Fitting a nanobody to a lipoprotein-releasing ATP-binding protein

How does a binder cover a greasy patch that has charges mixed into it? This site on a bacterial lipoprotein-releasing system ATP-binding protein combines methionines, phenylalanines and a largely nonpolar helix with several arginines and a glutamate. Burying nonpolar surface pays, but polar groups buried along with it need partners.

The target sequence: MGEVVLEARGLAKGYGAGAARVEALRGVDLTVRAGEFVAVLGPSGSGKSTLLNLLGLMDRPSGGEVLVAGRPAAGMSEDGRAALRNRHVGFVFQFDALMPEFTVLENVLMPGRIAAAGGAPMDGLEARARELLSVLGVEALAERFPPELSGGERQRAALARALLNKPGALLADEPTGNLDRPNAELVFSRLKELAGRYGVAIVMVTHNEDSVGYASRTVRLRDGRLAEERP

The starting nanobody: QVQLVESGGGLVQPGGSLRLSCAASGFTFSKKSMYWVRQAPGKGPEWLSHMSGSEGSKKYTDSVKGRFTISRDNAKNTLYLQMNSLKPDDTAVYYCVAVIDLAAQLFYWGQGTQVTVSS

Predicted starting complex, target first:
Amino acid sequence: MGEVVLEARGLAKGYGAGAARVEALRGVDLTVRAGEFVAVLGPSGSGKSTLLNLLGLMDRPSGGEVLVAGRPAAGMSEDGRAALRNRHVGFVFQFDALMPEFTVLENVLMPGRIAAAGGAPMDGLEARARELLSVLGVEALAERFPPELSGGERQRAALARALLNKPGALLADEPTGNLDRPNAELVFSRLKELAGRYGVAIVMVTHNEDSVGYASRTVRLRDGRLAEERP
Amino acid sequence: QVQLVESGGGLVQPGGSLRLSCAASGFTFSKKSMYWVRQAPGKGPEWLSHMSGSEGSKKYTDSVKGRFTISRDNAKNTLYLQMNSLKPDDTAVYYCVAVIDLAAQLFYWGQGTQVTVSS
């Protein structure tokens, strides 16, 4: 039985004013548990990225609330929200943003070295980085530089980087948007494996229907509301 | 656009001092954690020092503790590293790093400034 890691309660978000106002989310309820891989599907403009940014505390809701690791984010200062996010959440975006000046291994270690320079323990960081790269099928590339990798390989390295500090939640925004079908399916397969092996709660927003066969469950977002859910 | 420009490096004798500067633009400098990182020839990056944005706390790795001092001037959007009692082992390219958001993997590096410690 997995603990609840992310929760949205009546989550609403609007932008603009008057006739130009857009309601990106119109009261979304979602509970994501450790070890779940949830695919949030929907067309462009359905509110997928808005949902992800609210769940990850990158933006504030207009209504409702988000809880991360059981802690309500409502009423927290920006510093408190950043601390909670940095402890519990990793993000992956459509573009990998690996630093071309550093090897794959050095890129994956970067969030751990940042945390260690701030006083966190450093034990086992390289071993963990190599284990994550191995699960993601790119450990043989650890000593290569990002320009030497394909886009799919870079995206899998970026997943390893996002998981290095052991977040309870991974939020992925169109992580396969620049990949061909075989590479996209490989990423979905590895996300499923990561959720199972590490117990991380994964929320992926995507328009890619091929994700359905890999996710623990699928929810569909249309016009700012969840339309269906697959158990 | 985020920019970080390091300066102040150079050749110095063992036991000498240097002050590095990092001019920052394109983000709210006063609110962001800043780091100094160095990379010696043939070595991976070594994270030397951290200054938090919100509380102004300072941290140092053991190899530089007591010799190096990190500071910032928010009016000038500039980060500093005062380096005293320099040793040949301190020879490296020195980078400043801005961490805009750790969870989102938004890290930015400058171009680096060379420090060479030799007689």

Numbering runs sequentially along each chain, without an antibody scheme. All structures here are predicted, and every effect on binding is judged from those models, not measured. Each variant carries mutations in the binder and is compared with the reference, the best design so far.

Q: In the binder's CDR3, V99 rests on target I114, while A103 lies against target R85 and F91 and makes backbone hydrogen bonds to N86 and F91. What does V99T+A103M do?

A: The pair is predicted to be severely damaging, and no reliable pose emerges. Methionine may crowd a close backbone contact, or threonine may be too polar for I114; the two cannot be separated.

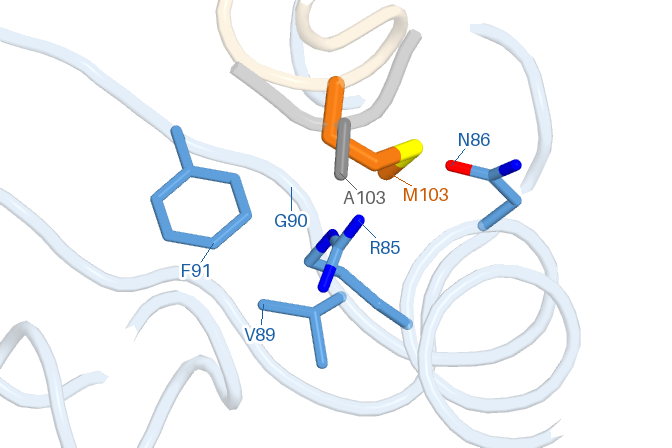
A103M near target R85, N86 and F91, with the old side chain gray, the new one orange and target residues blue. Throughout, dashed lines are the polar contacts of just the one model drawn; the description keeps to bonds found in a majority of the models.

Q: K59 in CDR2 touches target G118, and A103 still sits beside target R85, N86 and F91. What about K59L+A103Y?

A: The predicted damage is again large, with no trustworthy placement of the binder. Both variants enlarge A103, which suggests limited room there, although each carries a second mutation.

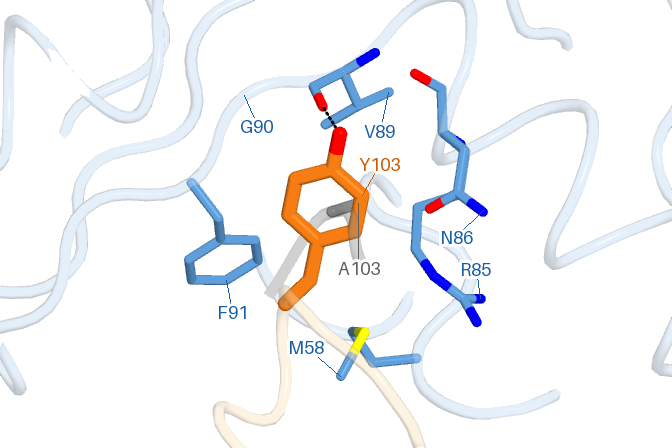
A103Y with target M58, R85, N86 and F91.

Q: Next along CDR3, A104 contacts target F93. How does A104L fare?

A: It is predicted to be advantageous and becomes the reference. Leucine reaches target M58 and F91, probably covering nonpolar surface that alanine leaves open. Binder A103 gains packing on target N86 while giving up its backbone hydrogen bond with F91.

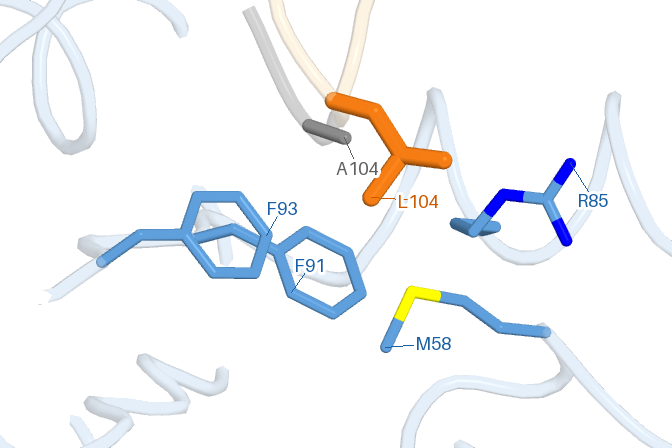
A104L among target M58, R85, F91 and F93.

Q: The binder's L102, also in CDR3, lies on target P111 and I114. What follows from L102H?

A: This mutation is predicted to be highly damaging. Histidine keeps I114 and touches target N86 but loses P111. A flat, polar ring seems a poor substitute for leucine against these aliphatic residues.

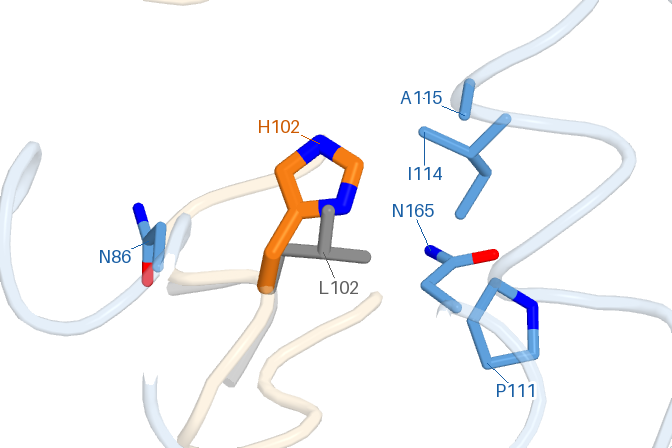
L102H beside target N86, P111, I114 and A115.

Q: F107 in CDR3 covers target M110 and I114. What happens when F107Y adds a hydroxyl?

A: The change is predicted to be advantageous, so the reference now carries A104L+F107Y. The ring keeps both partners, and binder Q105 loses its hydrogen bond to target R161. These contacts do not explain the gain.

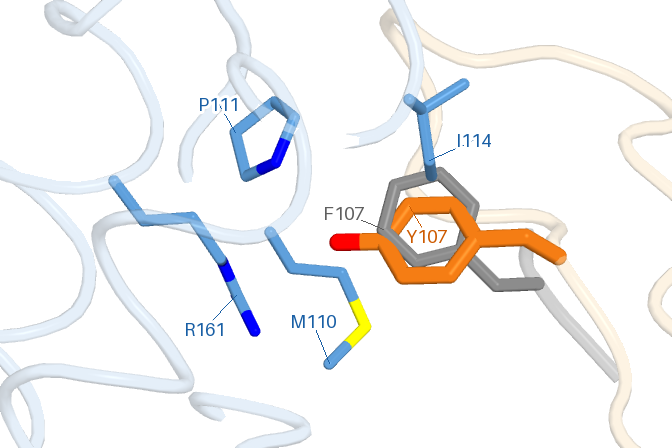
F107Y with target M110, P111, I114 and R161.

Q: With Y107 now lying on target M110 and I114, what is the effect of Y107D?

A: It is predicted to be very damaging, leaving no dependable pose. Aspartate removes the ring and brings a charge to a nonpolar surface, where shedding its water is likely to be costly.

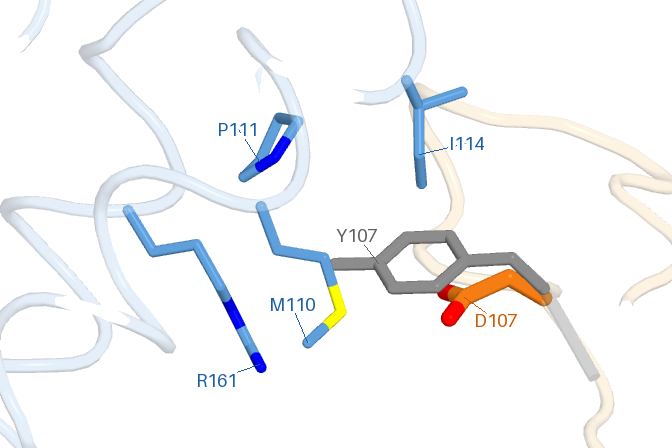
Y107D and the target's M110, P111, I114 and R161.

Q: Y35 in CDR1 presses on target I114 and A117, whereas I100 in CDR3 has no consistent target contact. Where does Y35D+I100L lead?

A: Together they are predicted to be advantageous, and both enter the reference. D35 only grazes I114 and A117, and L100 still has no lasting contact. Elsewhere, binder K59 gains target G119 and binder L102 gains target A115. The binder may settle differently against the helix, but neither mutation alone can be credited.

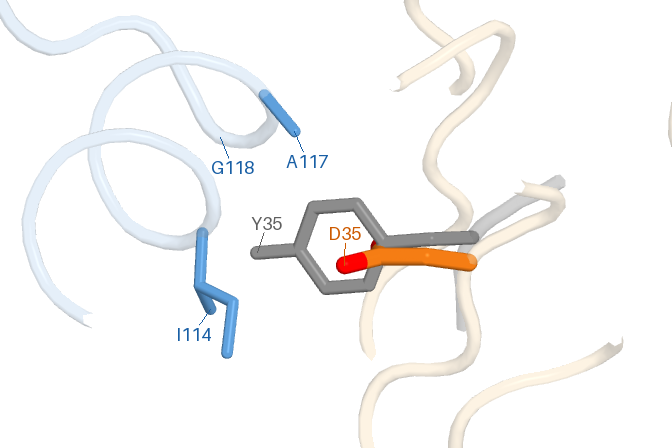
Y35D next to target I114, A117 and G118.

Q: D101 in CDR3 forms a salt bridge with target R85. How does D101T compare?

A: Heavy damage is predicted. Threonine merely brushes target R85 and N86, and binder Q105 loses a hydrogen bond to the backbone of target F91. The charge pair probably helps to position the loop as well as attracting the target.

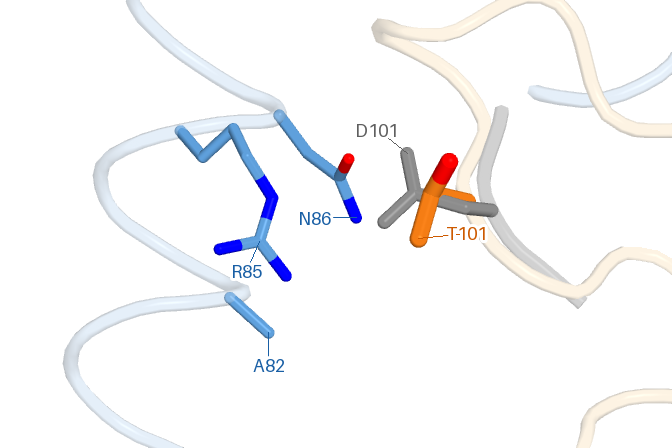
D101T near target A82, R85 and N86.

Q: Binder L102 now touches target P111, I114 and A115, and L104 touches target M58, F91 and F93. What does L102F+L104I bring?

A: This combination is predicted to be strongly damaging and yields no convincing pose. Both side chains stay hydrophobic, so shape is the likely issue, whether from the larger ring, isoleucine's branch near the backbone, or both.

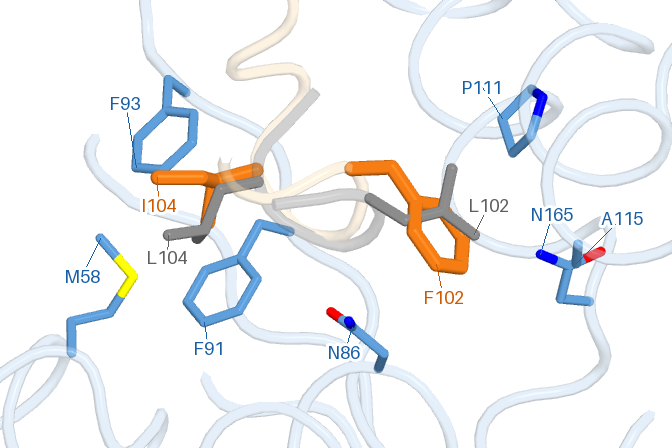
L102F+L104I with target M58, F91, F93, P111 and A115.

Q: D35 makes only glancing contact with target I114 and A117. What comes of D35N?

A: Despite the similar size, the swap is predicted to be severely damaging. Asparagine just grazes A117, and binder L102 loses target A115. The carboxylate may help set the binder's local shape, but its sparse target contacts do not account for so large an effect.

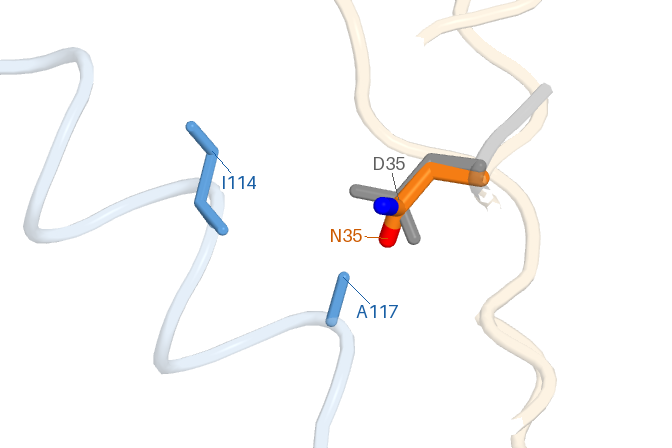
D35N beside target I114 and A117.

Q: In the current reference, Y107 contacts target M99, M110 and I114. What does the reversion Y107F do?

A: It is predicted to be damaging. Phenylalanine trades target M99 for P111, and binder L104 loses target F93, although Q105 regains its hydrogen bond to target R161. Tyrosine has now led in both comparisons, perhaps because its hydroxyl favors a better seating of the loop.

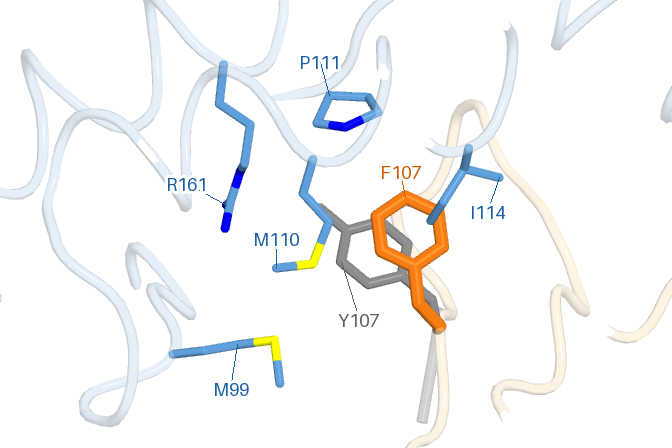
Y107F among target M99, M110, P111, I114 and R161.

Q: L104 nestles against target M58, F91 and F93. What is the result of L104F?

A: The larger residue is predicted to be damaging. It retains M58 and F91 but contacts target R85 in place of F93. With alanine also behind leucine, this position seems to suit an intermediate size.

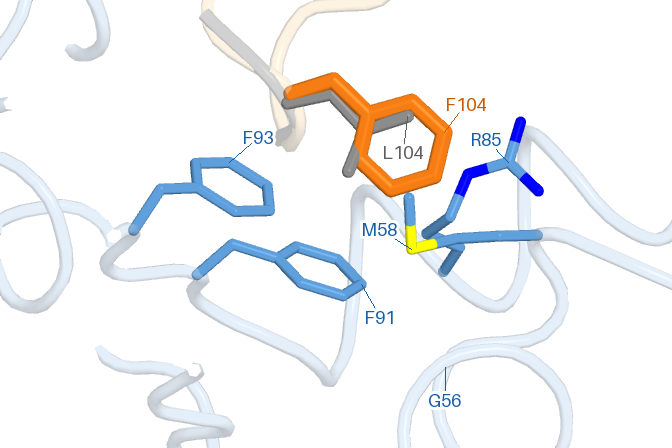
L104F with target M58, R85, F91 and F93.

Q: H50 in CDR2 lies against target A117 and G118. And H50V?

A: Valine is predicted to be damaging here. It holds A117 but loses G118, and the binder's framework P45 parts from target F102. The shorter side chain probably cannot span the end of the helix as the ring does.

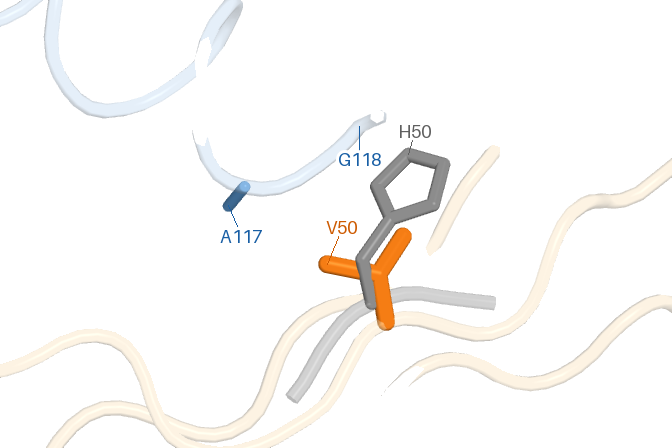
H50V facing target A117 and G118.

Q: Binder L102 still rests on target P111, I114 and A115. How does L102F behave on its own?

A: Even alone, it is predicted to be highly damaging. The ring keeps P111 and I114 but exchanges A115 for target N86, while binder Q105 bonds to target R161 again. Histidine also touched N86, suggesting that rings fit this spot poorly whatever their polarity. L102F could suffice to explain the earlier double mutation, leaving L104I unresolved.

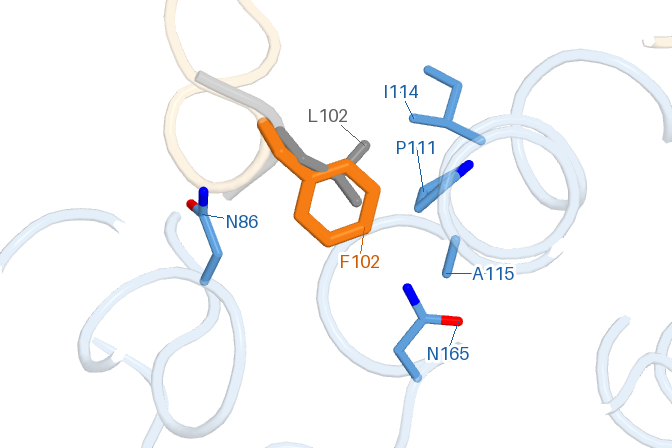
L102F near target N86, P111, I114 and A115.

Q: D35 skims target I114 and A117, and Y107 covers target M99, M110 and I114. What about D35Y+Y107L?

A: The two are predicted to be very damaging. Y35 packs against I114 and A117 again, but L107 hardly reaches I114. Binder W47, L102 and L104 lose target A117, A115 and F93 respectively, though the bond from Q105 to target R161 returns. Losing the ring at 107 plausibly loosens the interface, but the reversion at 35 may contribute too.

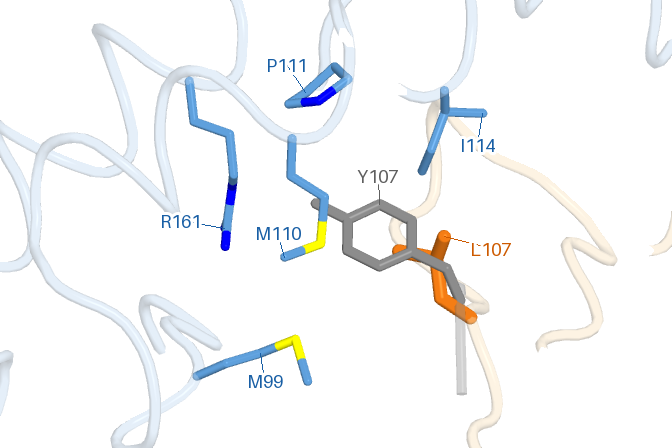
Y107L with target M99, M110, I114 and R161.

Q: K59 touches target G118 and G119. What happens when K59E reverses its charge?

A: The reversal is predicted to be damaging. Glutamate only brushes target A117 and G118. Glycines offer no charged partner, so the loss may reflect lysine's longer reach along this loop.

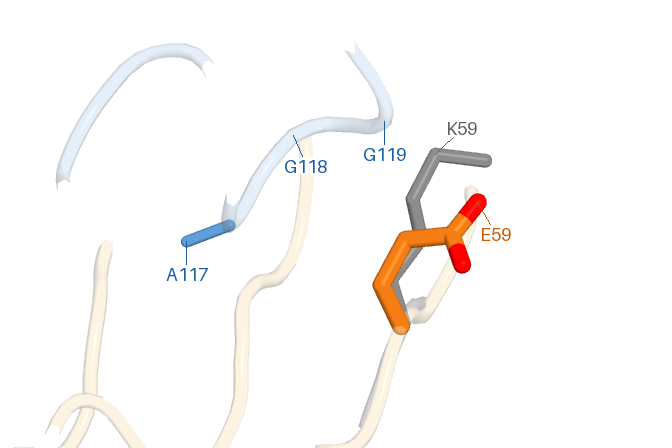
K59E beside target A117, G118 and G119.

The best design overall carries Y35D+I100L+A104L+F107Y. It is predicted to be far better than the start, with a confidently modelled interface.

Its sequence: QVQLVESGGGLVQPGGSLRLSCAASGFTFSKKSMDWVRQAPGKGPEWLSHMSGSEGSKKYTDSVKGRFTISRDNAKNTLYLQMNSLKPDDTAVYYCVAVLDLALQLYYWGQGTQVTVSS

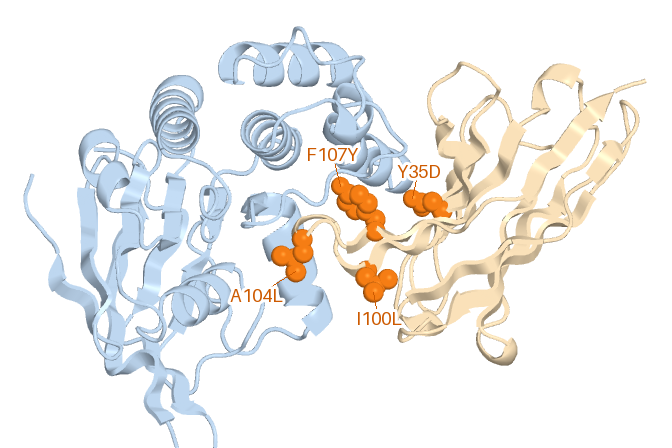
The final complex, with the target pale blue, the binder pale orange and the side chains that differ from the start as orange spheres.

So what does this target want? The predictions favor a closely fitted, mostly nonpolar CDR3. They prefer leucine at binder 102 against target P111, I114 and A115, leucine at 104 against target M58, F91 and F93, and tyrosine at 107 over target M99, M110 and I114. Aspartate at 101 supplies the salt bridge to target R85. Alanine at 103, whose backbone bonds to target N86, looks safest kept small, though it was never changed alone.

Around that core, the models favor binder H50 and K59 at the end of the target helix, and aspartate over asparagine at 35, with L100 as its companion of uncertain value. Framework P45, W47 and W109, never varied, cover the target surface around F102, M110 and I114.

The predictions argue against rings at 102, a phenylalanine at 104, loss of the tyrosine at 107 and removal of the charge at 101 or 35. They also caution against prizing a single hydrogen bond, since the one from binder Q105 to target R161 reappears in several poorer variants and is absent from the best.